# Shaping a minibinder against a phage head-tail connector protein

The target was a phage gp6-like head-tail connector protein, from a family that helps join a phage's head to its tail. The binding site centred on its C-terminal stretch and a nearby loop.

Target sequence: MTKEQRKAINLIRNYLNKDFTDEYILENFDLAIEQLIDNAKNISNKKTTGVKSMSEGNQSITFESGAEAWTITEDIKLLLPTPYARLF

The 93-residue starting minibinder: SMSFKERFRRALESPHFRRRLEEKAKERGLSPEEFFESIFRAIVEVLEKRGISEDAVLFEEDPDGESYINFDAKKPDHEKRVLALQEIQEAMQ

This is the structural model for those sequences.
């Protein structure tokens, strides 16, 4: 299991709010794990090459304030069940 | 079929759930029934706010005696259900 997979699994476990095992998350939520890792790569790549450019014709690219890698974003939530609420 | 309130009250048949309810009620100076009613009402308020049917509520208990609320995952309105569960979790704290 890679470091990225462990990080994604921990984020998913915290979001779901139930003590699922690593194995259960790997088996049942692999798409969410992959999307989390892909999102983190995309954000890192944008920061590495991410120069705000205003010279590309009629188009400009602006980084959104608050974009963060390793966050359970709405696209990840749609790949997961609803999070559990613990009683007491 | 059993009503939501009856299903929630049956959670009190779990020794772990009953003990925690009694402990929390004592901390707040309430009877266990008063505390149960307050929590039940808080949950119902979230469901009404978000337009979620009480019939969608699922109760789960793991082997260690931990008890959970969730919803049937096959329904639309995923975003409303996520918000509702987070608000319910806040009410349990």
């Amino acid at each position: 299991m890679t470091k990225e997979q462990r990080k994604a699994i921990n984020l998913i476990r915290n979001y779901l709010n139930k003590d699922f095992t690593d194995e259960y998350i790997l088996e049942n939520f692999d798409l969410a794990i992959e999307q989390l890792i892909d999102n983190a790569k995309n954000i890192s790549n944008k920061k590495t090459t991410g120069v705000k450019s205003m010279s590309e014709g009629n188009q400009s690219i602006t980084f959104e304030s608050g974009a963060e890698a390793w966050t359970i974003t709405e696209d990840i939530k749609l790949l997961l069940p609803t999070p559990y609420a613990r009683l007491f | 079929s059993m009503s939501f309130k009856e299903r929630f009250r049956r959670a009190l048949e779990s020794p772990h759930f009953r003990r925690r309810l009694e402990e929390k009620a004592k901390e707040r100076g309430l009877s266990p029934e008063e505390f149960f009613e307050s929590i039940f009402r808080a949950i119902v308020e979230v469901l009404e706010k978000r337009g979620i049917s009480e019939d969608a509520v699922l109760f789960e208990e793991d082997p260690d005696g931990e008890s959970y609320i969730n919803f049937d995952a096959k329904k639309p309105d995923h975003e409303k259900r996520v918000l509702a569960l987070q608000e319910i979790q806040e009410a349990m704290q």

All structures and changes in binding described here were computed, and none was checked by experiment.

In the starting model, the binder's second strand paired with the end of the target, Ser67 and Ile69 making backbone hydrogen bonds to target Leu87 and Ala85. Mostly hydrophobic binder side chains surrounded target Leu87 and Phe88, while the fourth helix lay along the preceding residues. Each mutant was built on the running best, initially this design.

## 1. F17M, R20M, E79K, R81V

The F17M/R20M/E79K/R81V variant was predicted to lose affinity for the target and was set aside. Both methionines kept their predecessors' contacts at the target's tip, and E79K removed a negative charge near target Glu74. However, binder Val82 and Leu85 lost touch with target Thr82, which may have outweighed that relief.

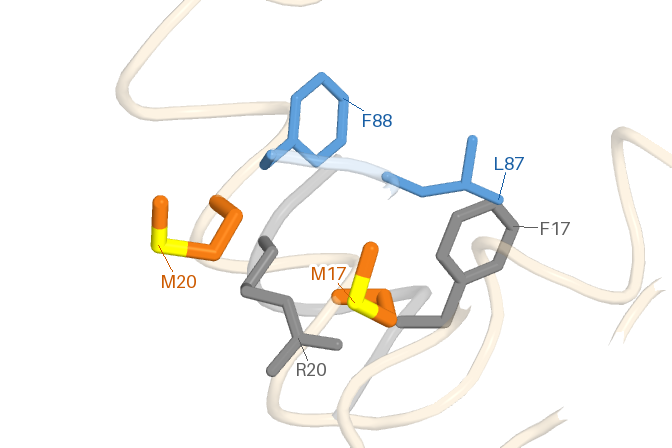
F17M and R20M beside target Leu87 and Phe88, with old side chains gray, new ones orange and target residues blue. Only one of the repeated predictions is pictured each time, with dashes for its possible hydrogen bonds; only those that persist from model to model count as bonds in the text.

## 2. I39T, R50Y, E66Q

The prediction was that I39T, R50Y and E66Q strengthened binding, making this the running best. On the binder's second strand, Glu66 had lacked a stable partner, whereas Gln66 hydrogen-bonded to the backbone of target Leu87. An amide can donate a hydrogen bond where a carboxylate cannot, a plausible but untested explanation. Binder Thr39 still touched target Phe88, and position 50 remained unengaged.

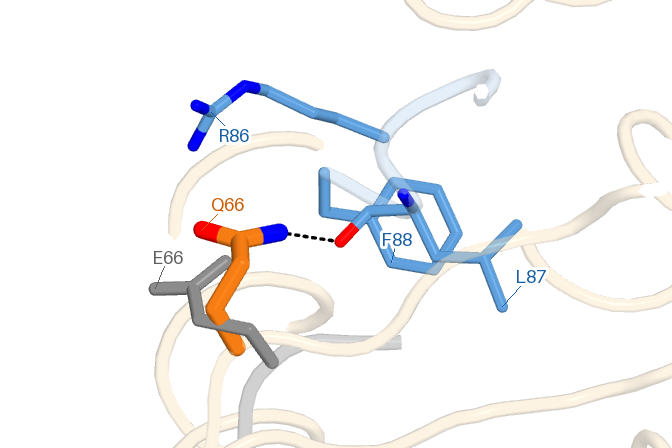
E66Q with target Arg86, Leu87 and Phe88.

## 3. E60R, Q89A

This mutant carried E60R and Q89A; predicted binding diminished sharply, and the complex could not be modelled reliably. Binder Glu60 had formed a salt bridge with target Lys18, which arginine would tend to repel. Binder Gln89 had hydrogen-bonded to target Asn17 and the Arg86 backbone, which a methyl group cannot do. Either loss could have mattered.

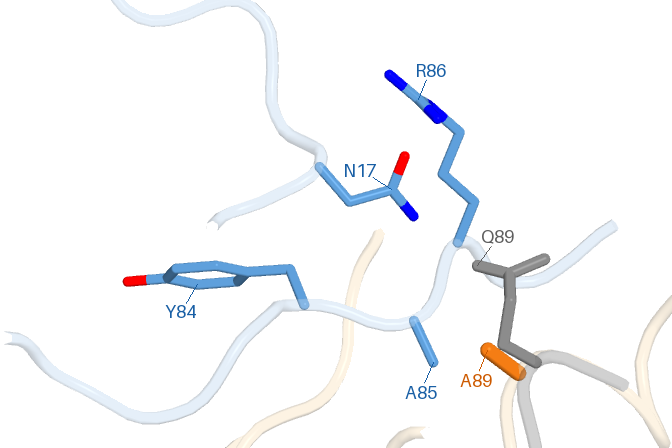
Q89A with target Asn17, Tyr84, Ala85 and Arg86.

## 4. N70F, H78Y, V82W, M92E

Against the running best, N70F/H78Y/V82W/M92E likely lost on predicted binding. The binder's new Tyr78 and Trp82 both hydrogen-bonded to target Tyr15. But N70F gave up hydrogen bonds to target Thr82, and M92E put a charge against target Leu87 while letting go of Phe88. The new bonds apparently did not cover those costs.

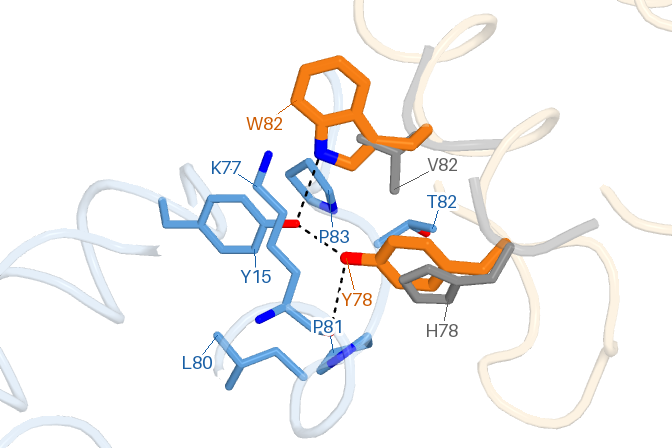
H78Y and V82W among target Tyr15, Lys77 and Leu80 through Pro83.

## 5. L21I, K24R, I69Y, H78Y

The L21I/K24R/I69Y/H78Y variant was predicted to lose a great deal of affinity, and no trustworthy bound structure emerged. Binder Leu21 and Lys24 had rested against target Phe88, and binder Ile69 against target Leu87. A bulky tyrosine at 69 may have crowded the paired strands, though the other substitutions could have contributed.

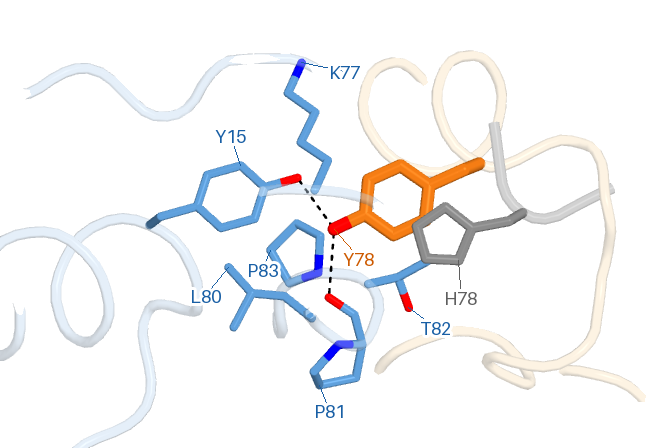
H78Y near target Tyr15, Lys77 and Thr82.

## 6. I69Y, H78S

The expectation from modelling was that I69Y and H78S weakened binding severely. Again the binder could not be placed with confidence. The recurrence of I69Y added to the suspicion that tyrosine fitted poorly beside target Leu87, but both mutants also replaced binder His78, which had touched target Thr82.

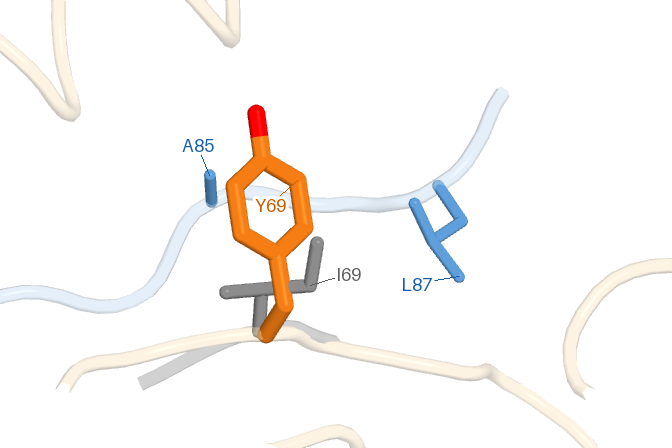
I69Y beside target Ala85 and Leu87.

## 7. F8Y, V82T

This mutant carried F8Y and V82T; predicted binding was enhanced, and it became the running best. Binder Phe8 had leaned on target Leu87, whereas Tyr8 only grazed target Phe88. The binder's new Thr82 kept valine's contact with target Pro83. Elsewhere, binder Leu85 and Gln89 gained packing against target Ala85 and Arg86, respectively. The fourth helix may have settled differently, but the contacts offered no clear explanation.

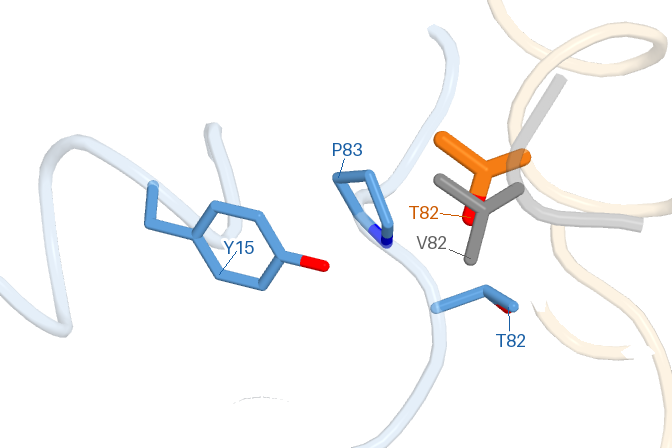
Binder V82T with target Tyr15, Thr82 and Pro83.

## 8. F59L, N70P, I88L

Against the running best, F59L/N70P/I88L likely lost on predicted binding by a wide margin, leaving no dependable model of the complex. Binder Asn70 had hydrogen-bonded to both the side chain and backbone of target Thr82. Proline cannot supply those bonds and tends to disrupt strands, making it a likelier culprit than the conservative leucine substitutions.

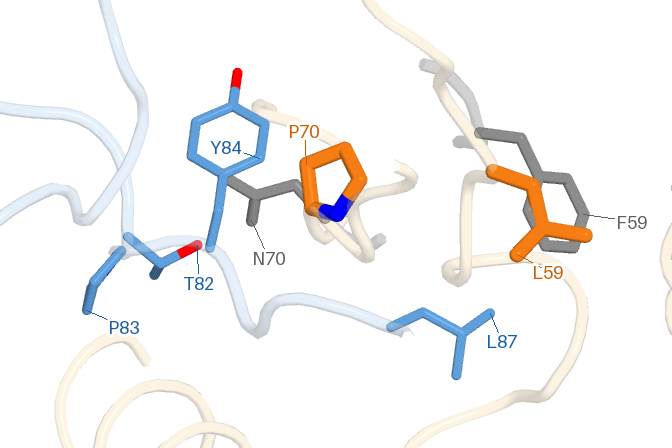
N70P and F59L with target Thr82, Pro83, Tyr84 and Leu87.

## 9. F35L, S67H, A73P, H78R

The F35L/S67H/A73P/H78R variant was predicted to gain affinity and became the running best. In the binder's fourth helix, His78 had simply rested on target Thr82. Arg78 kept that contact and hydrogen-bonded to the backbone of target Lys77, Leu80 and Pro81. Arginine's long reach and fan of donors suit exposed carbonyls, so it may have driven the gain, though it was not tested alone. Binder Leu35 still met target Phe88, binder His67 preserved the strand pairing, and Pro73 sat in a binder loop without lasting target contact.

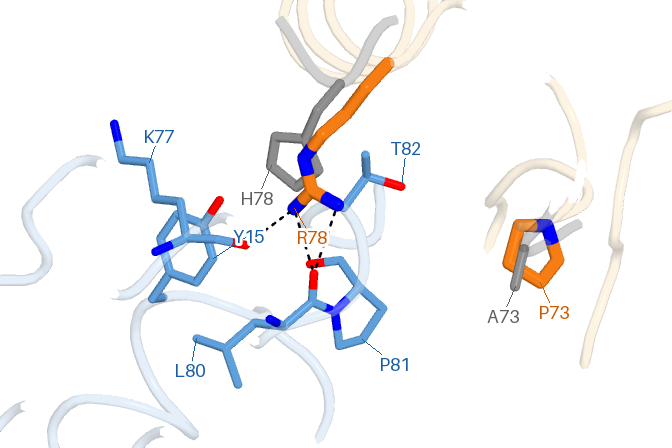
H78R and A73P with target Tyr15, Lys77 and Leu80 through Thr82.

## 10. K24R, E45R

The prediction was that K24R and E45R left binding essentially unchanged, so neither was kept. Binder Arg24 lay against target Phe88 as lysine had, adding a hydrogen bond to its backbone, while binder position 45 stayed unengaged. Competition from water may have made the new bond worth little.

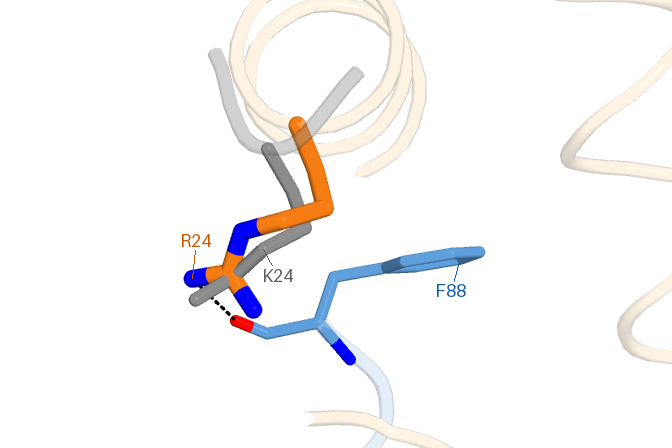
K24R beside target Phe88.

## 11. A11L, H16S

This mutant carried A11L and H16S; predicted binding was preserved, and the running best stood. Neither binder position had engaged the target consistently. The longer Leu11 only brushed target Leu87 and Ser16 found no partner, consistent with both being peripheral.

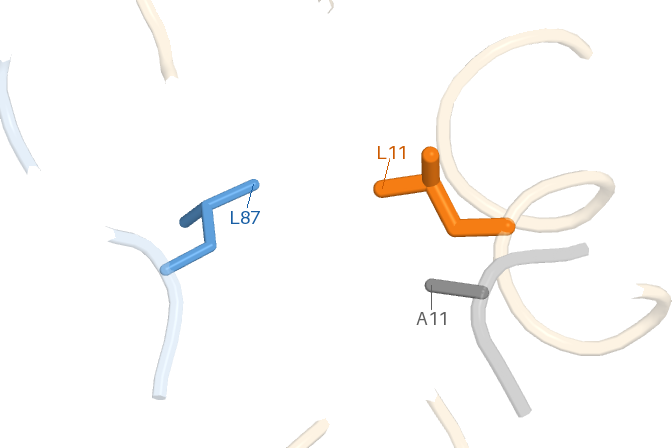
A11L beside target Leu87.

## 12. K24R, K74R, L85A

Against the running best, K24R/K74R/L85A likely tied on predicted binding and was not adopted. Binder Arg24 maintained contact with target Phe88, and binder loop position 74 remained free. Binder Leu85 had by now only skimmed the target around Pro83 and Ala85, perhaps explaining why a much smaller alanine was tolerated.

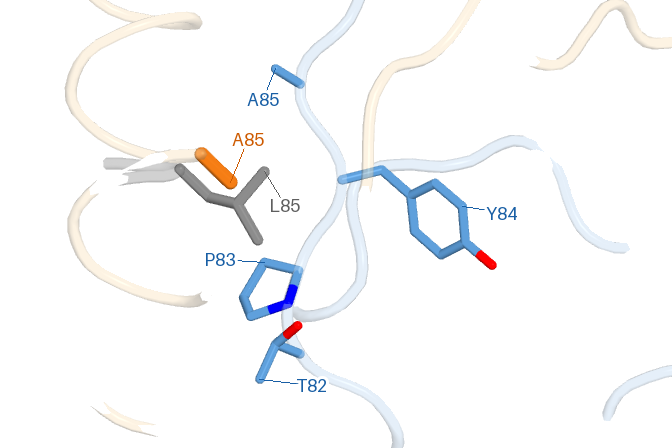
Binder L85A with target Thr82 through Ala85.

## 13. R78V, Q89M

The R78V/Q89M variant was predicted to suffer a large loss of affinity. Binder Val78 retained none of arginine's contacts. Binder Met89 still touched target Ala85 but lacked glutamine's hydrogen bonds to target Asn17 and Arg86. These hydrophobic replacements probably loosened both ends of the fourth helix.

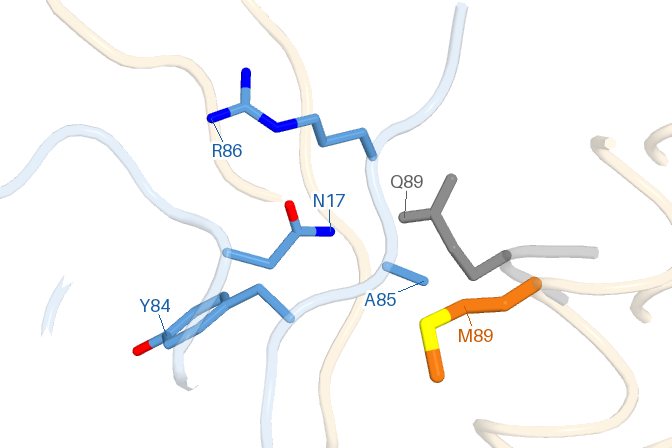
Q89M with target Asn17 and Tyr84 through Arg86.

## 14. E60Y, Y68W, R81T, T82Y

Modelling suggested that E60Y, Y68W, R81T and T82Y weakened binding. The new rings all found target surface to lie on, but binder Glu60's salt bridge to target Lys18 disappeared, as did binder Tyr68's hydrogen bond to the target Asp19 backbone. Binder Asn70 and Arg78 also lost bonds to target Thr82 and Pro81. Although binder Asp62 took over the salt bridge, aromatic bulk seemed a poor trade for this polar network.

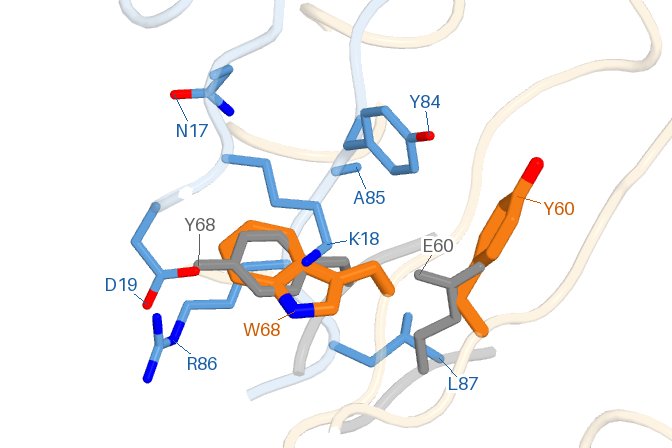
Y68W and E60Y with target Asn17 through Asp19 and Tyr84 through Leu87.

## 15. Y8I, Q66W, I88F

This mutant carried Y8I, Q66W and I88F; predicted binding diminished greatly. Binder Tyr8 had touched target Leu87 in the running best, but Ile8 did not. Binder Trp66 lay against target Arg86 and Phe88, giving up glutamine's hydrogen bond to the Leu87 backbone, while I88F retained contact with target Ala85. A weaker hold on Leu87 may account for part of the drop.

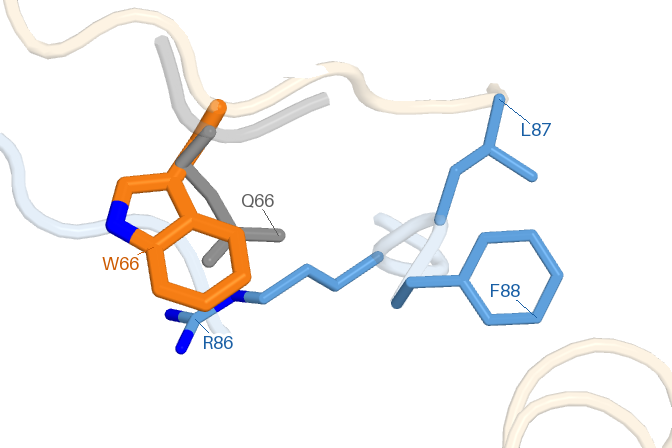
Q66W with target Arg86, Leu87 and Phe88.

## 16. F17W, Q89Y

Against the running best, F17W/Q89Y likely lost heavily on predicted binding. Binder Trp17 held on to target Phe88 but not Leu87. Binder Tyr89 covered target Ala85 and Arg86 without reproducing glutamine's hydrogen bonds. Alanine, methionine and tyrosine at 89 had now all accompanied steep declines, suggesting that those bonds mattered, although each came with another substitution.

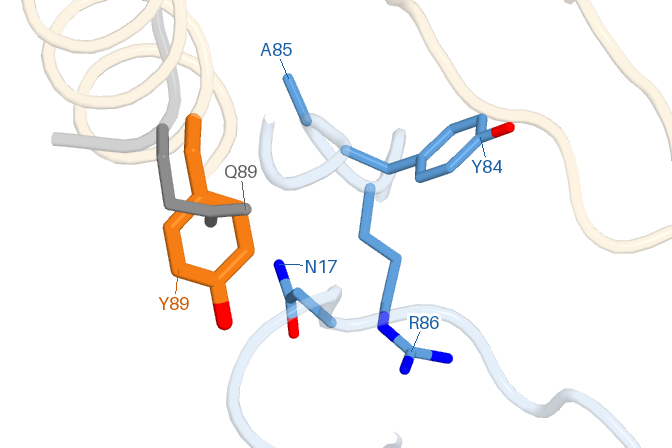
Q89Y with target Asn17, Tyr84, Ala85 and Arg86.

## 17. Y8F, K24R, I69V, R78K

The Y8F/K24R/I69V/R78K variant was predicted to lose affinity. Binder Lys78 still bonded to the backbone of target Lys77 and Leu80 but missed Pro81. That bond had also vanished in mutants 11 and 12, which tied, so it was probably not the whole story. Binder Phe8 made only glancing contact with target Leu87, and the smaller Val69, though it kept its contacts, may have fitted less snugly.

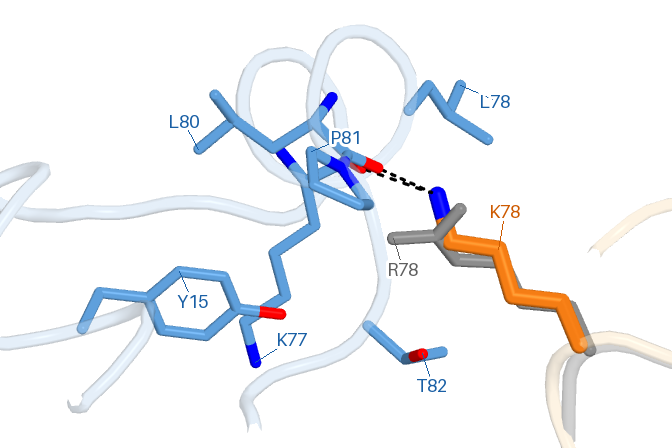
R78K with target Lys77, Leu80, Pro81 and neighbouring residues.

## 18. T39I, H67R, R81Q

The prediction was that T39I, H67R and R81Q weakened binding. Binder Arg67 maintained the backbone pairing with target Leu87, and binder Ile39 still met target Phe88. Binder Gln81 scarcely reached target Thr82, where the longer arginine had rested. These small shifts explained little, though together with mutant 2 the result hinted at a preference for threonine at 39.

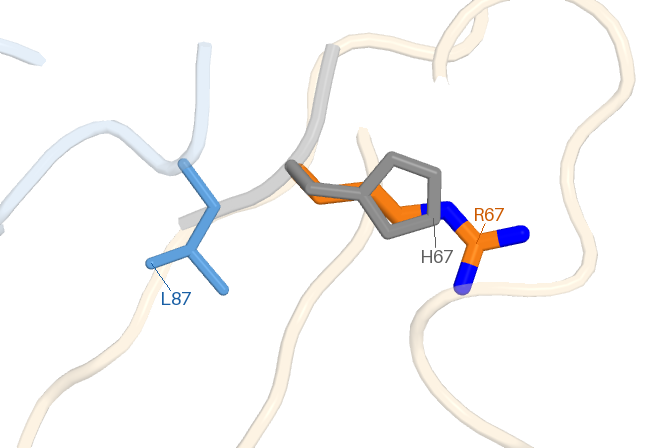
H67R beside target Leu87.

## 19. L35P, M92Q

This mutant carried L35P and M92Q; predicted binding was preserved, and neither substitution was kept. Binder Gln92 retained methionine's contact with target Leu87 and added hydrogen bonds to the backbone of target Arg86 and Phe88. In the binder's third helix, Pro35 nearly lost leucine's contact with target Phe88. A gain and a loss may have cancelled.

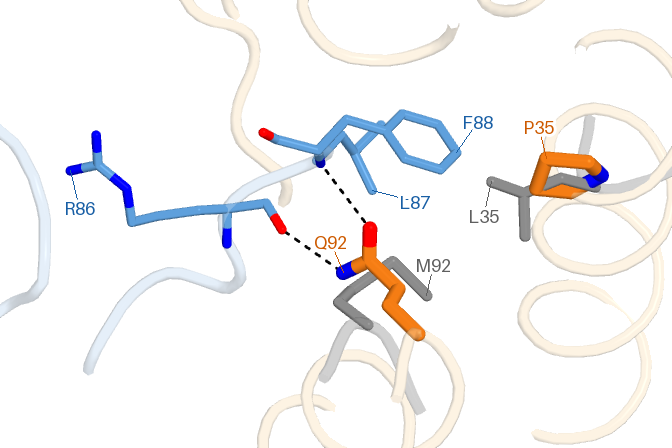
M92Q and L35P with target Arg86, Leu87 and Phe88.

## What this target wants from a binder

The best design overall was mutant 9, with far better predicted binding than the start. It had accumulated F8Y, F35L, I39T, R50Y, E66Q, S67H, A73P, H78R and V82T.

Final sequence: SMSFKERYRRALESPHFRRRLEEKAKERGLSPEELFESTFRAIVEVLEKYGISEDAVLFEEDPDGQHYINFDPKKPDREKRTLALQEIQEAMQ

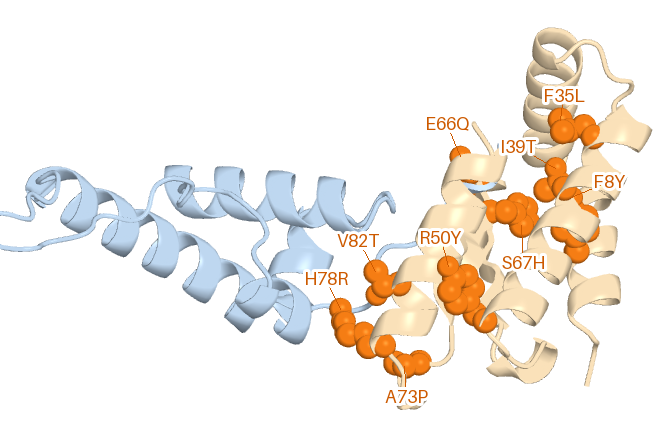
The final complex, with the target pale blue, the binder pale orange and side chains that differ from the start as orange spheres.

The predictions favored a binder strand paired with target Ala85 and Leu87 through positions 69 and 67, with isoleucine at 69. Around it, binder Tyr8, Phe17, Leu21, Leu35, Thr39, Phe59 and Met92 formed a largely hydrophobic cradle for target Leu87 and Phe88, joined by binder Arg20 and Lys24.

They also favored polar side chains able to reach the target's backbone: glutamine at 66 for Leu87, tyrosine at 68 for Asp19, asparagine at 70 for Thr82, arginine at 78 for Lys77, Leu80 and Pro81, and glutamine at 89 for Arg86, with a further bond to Asn17. Glutamate at 60 complemented target Lys18.

Because substitutions came in groups, individual roles remained inferences. Still, the predictions argued against tyrosine at binder position 69, proline at 70, a positive charge at 60, and above all exchanging the hydrogen-bonding side chains at 66, 70, 78 or 89 for hydrophobic or aromatic ones.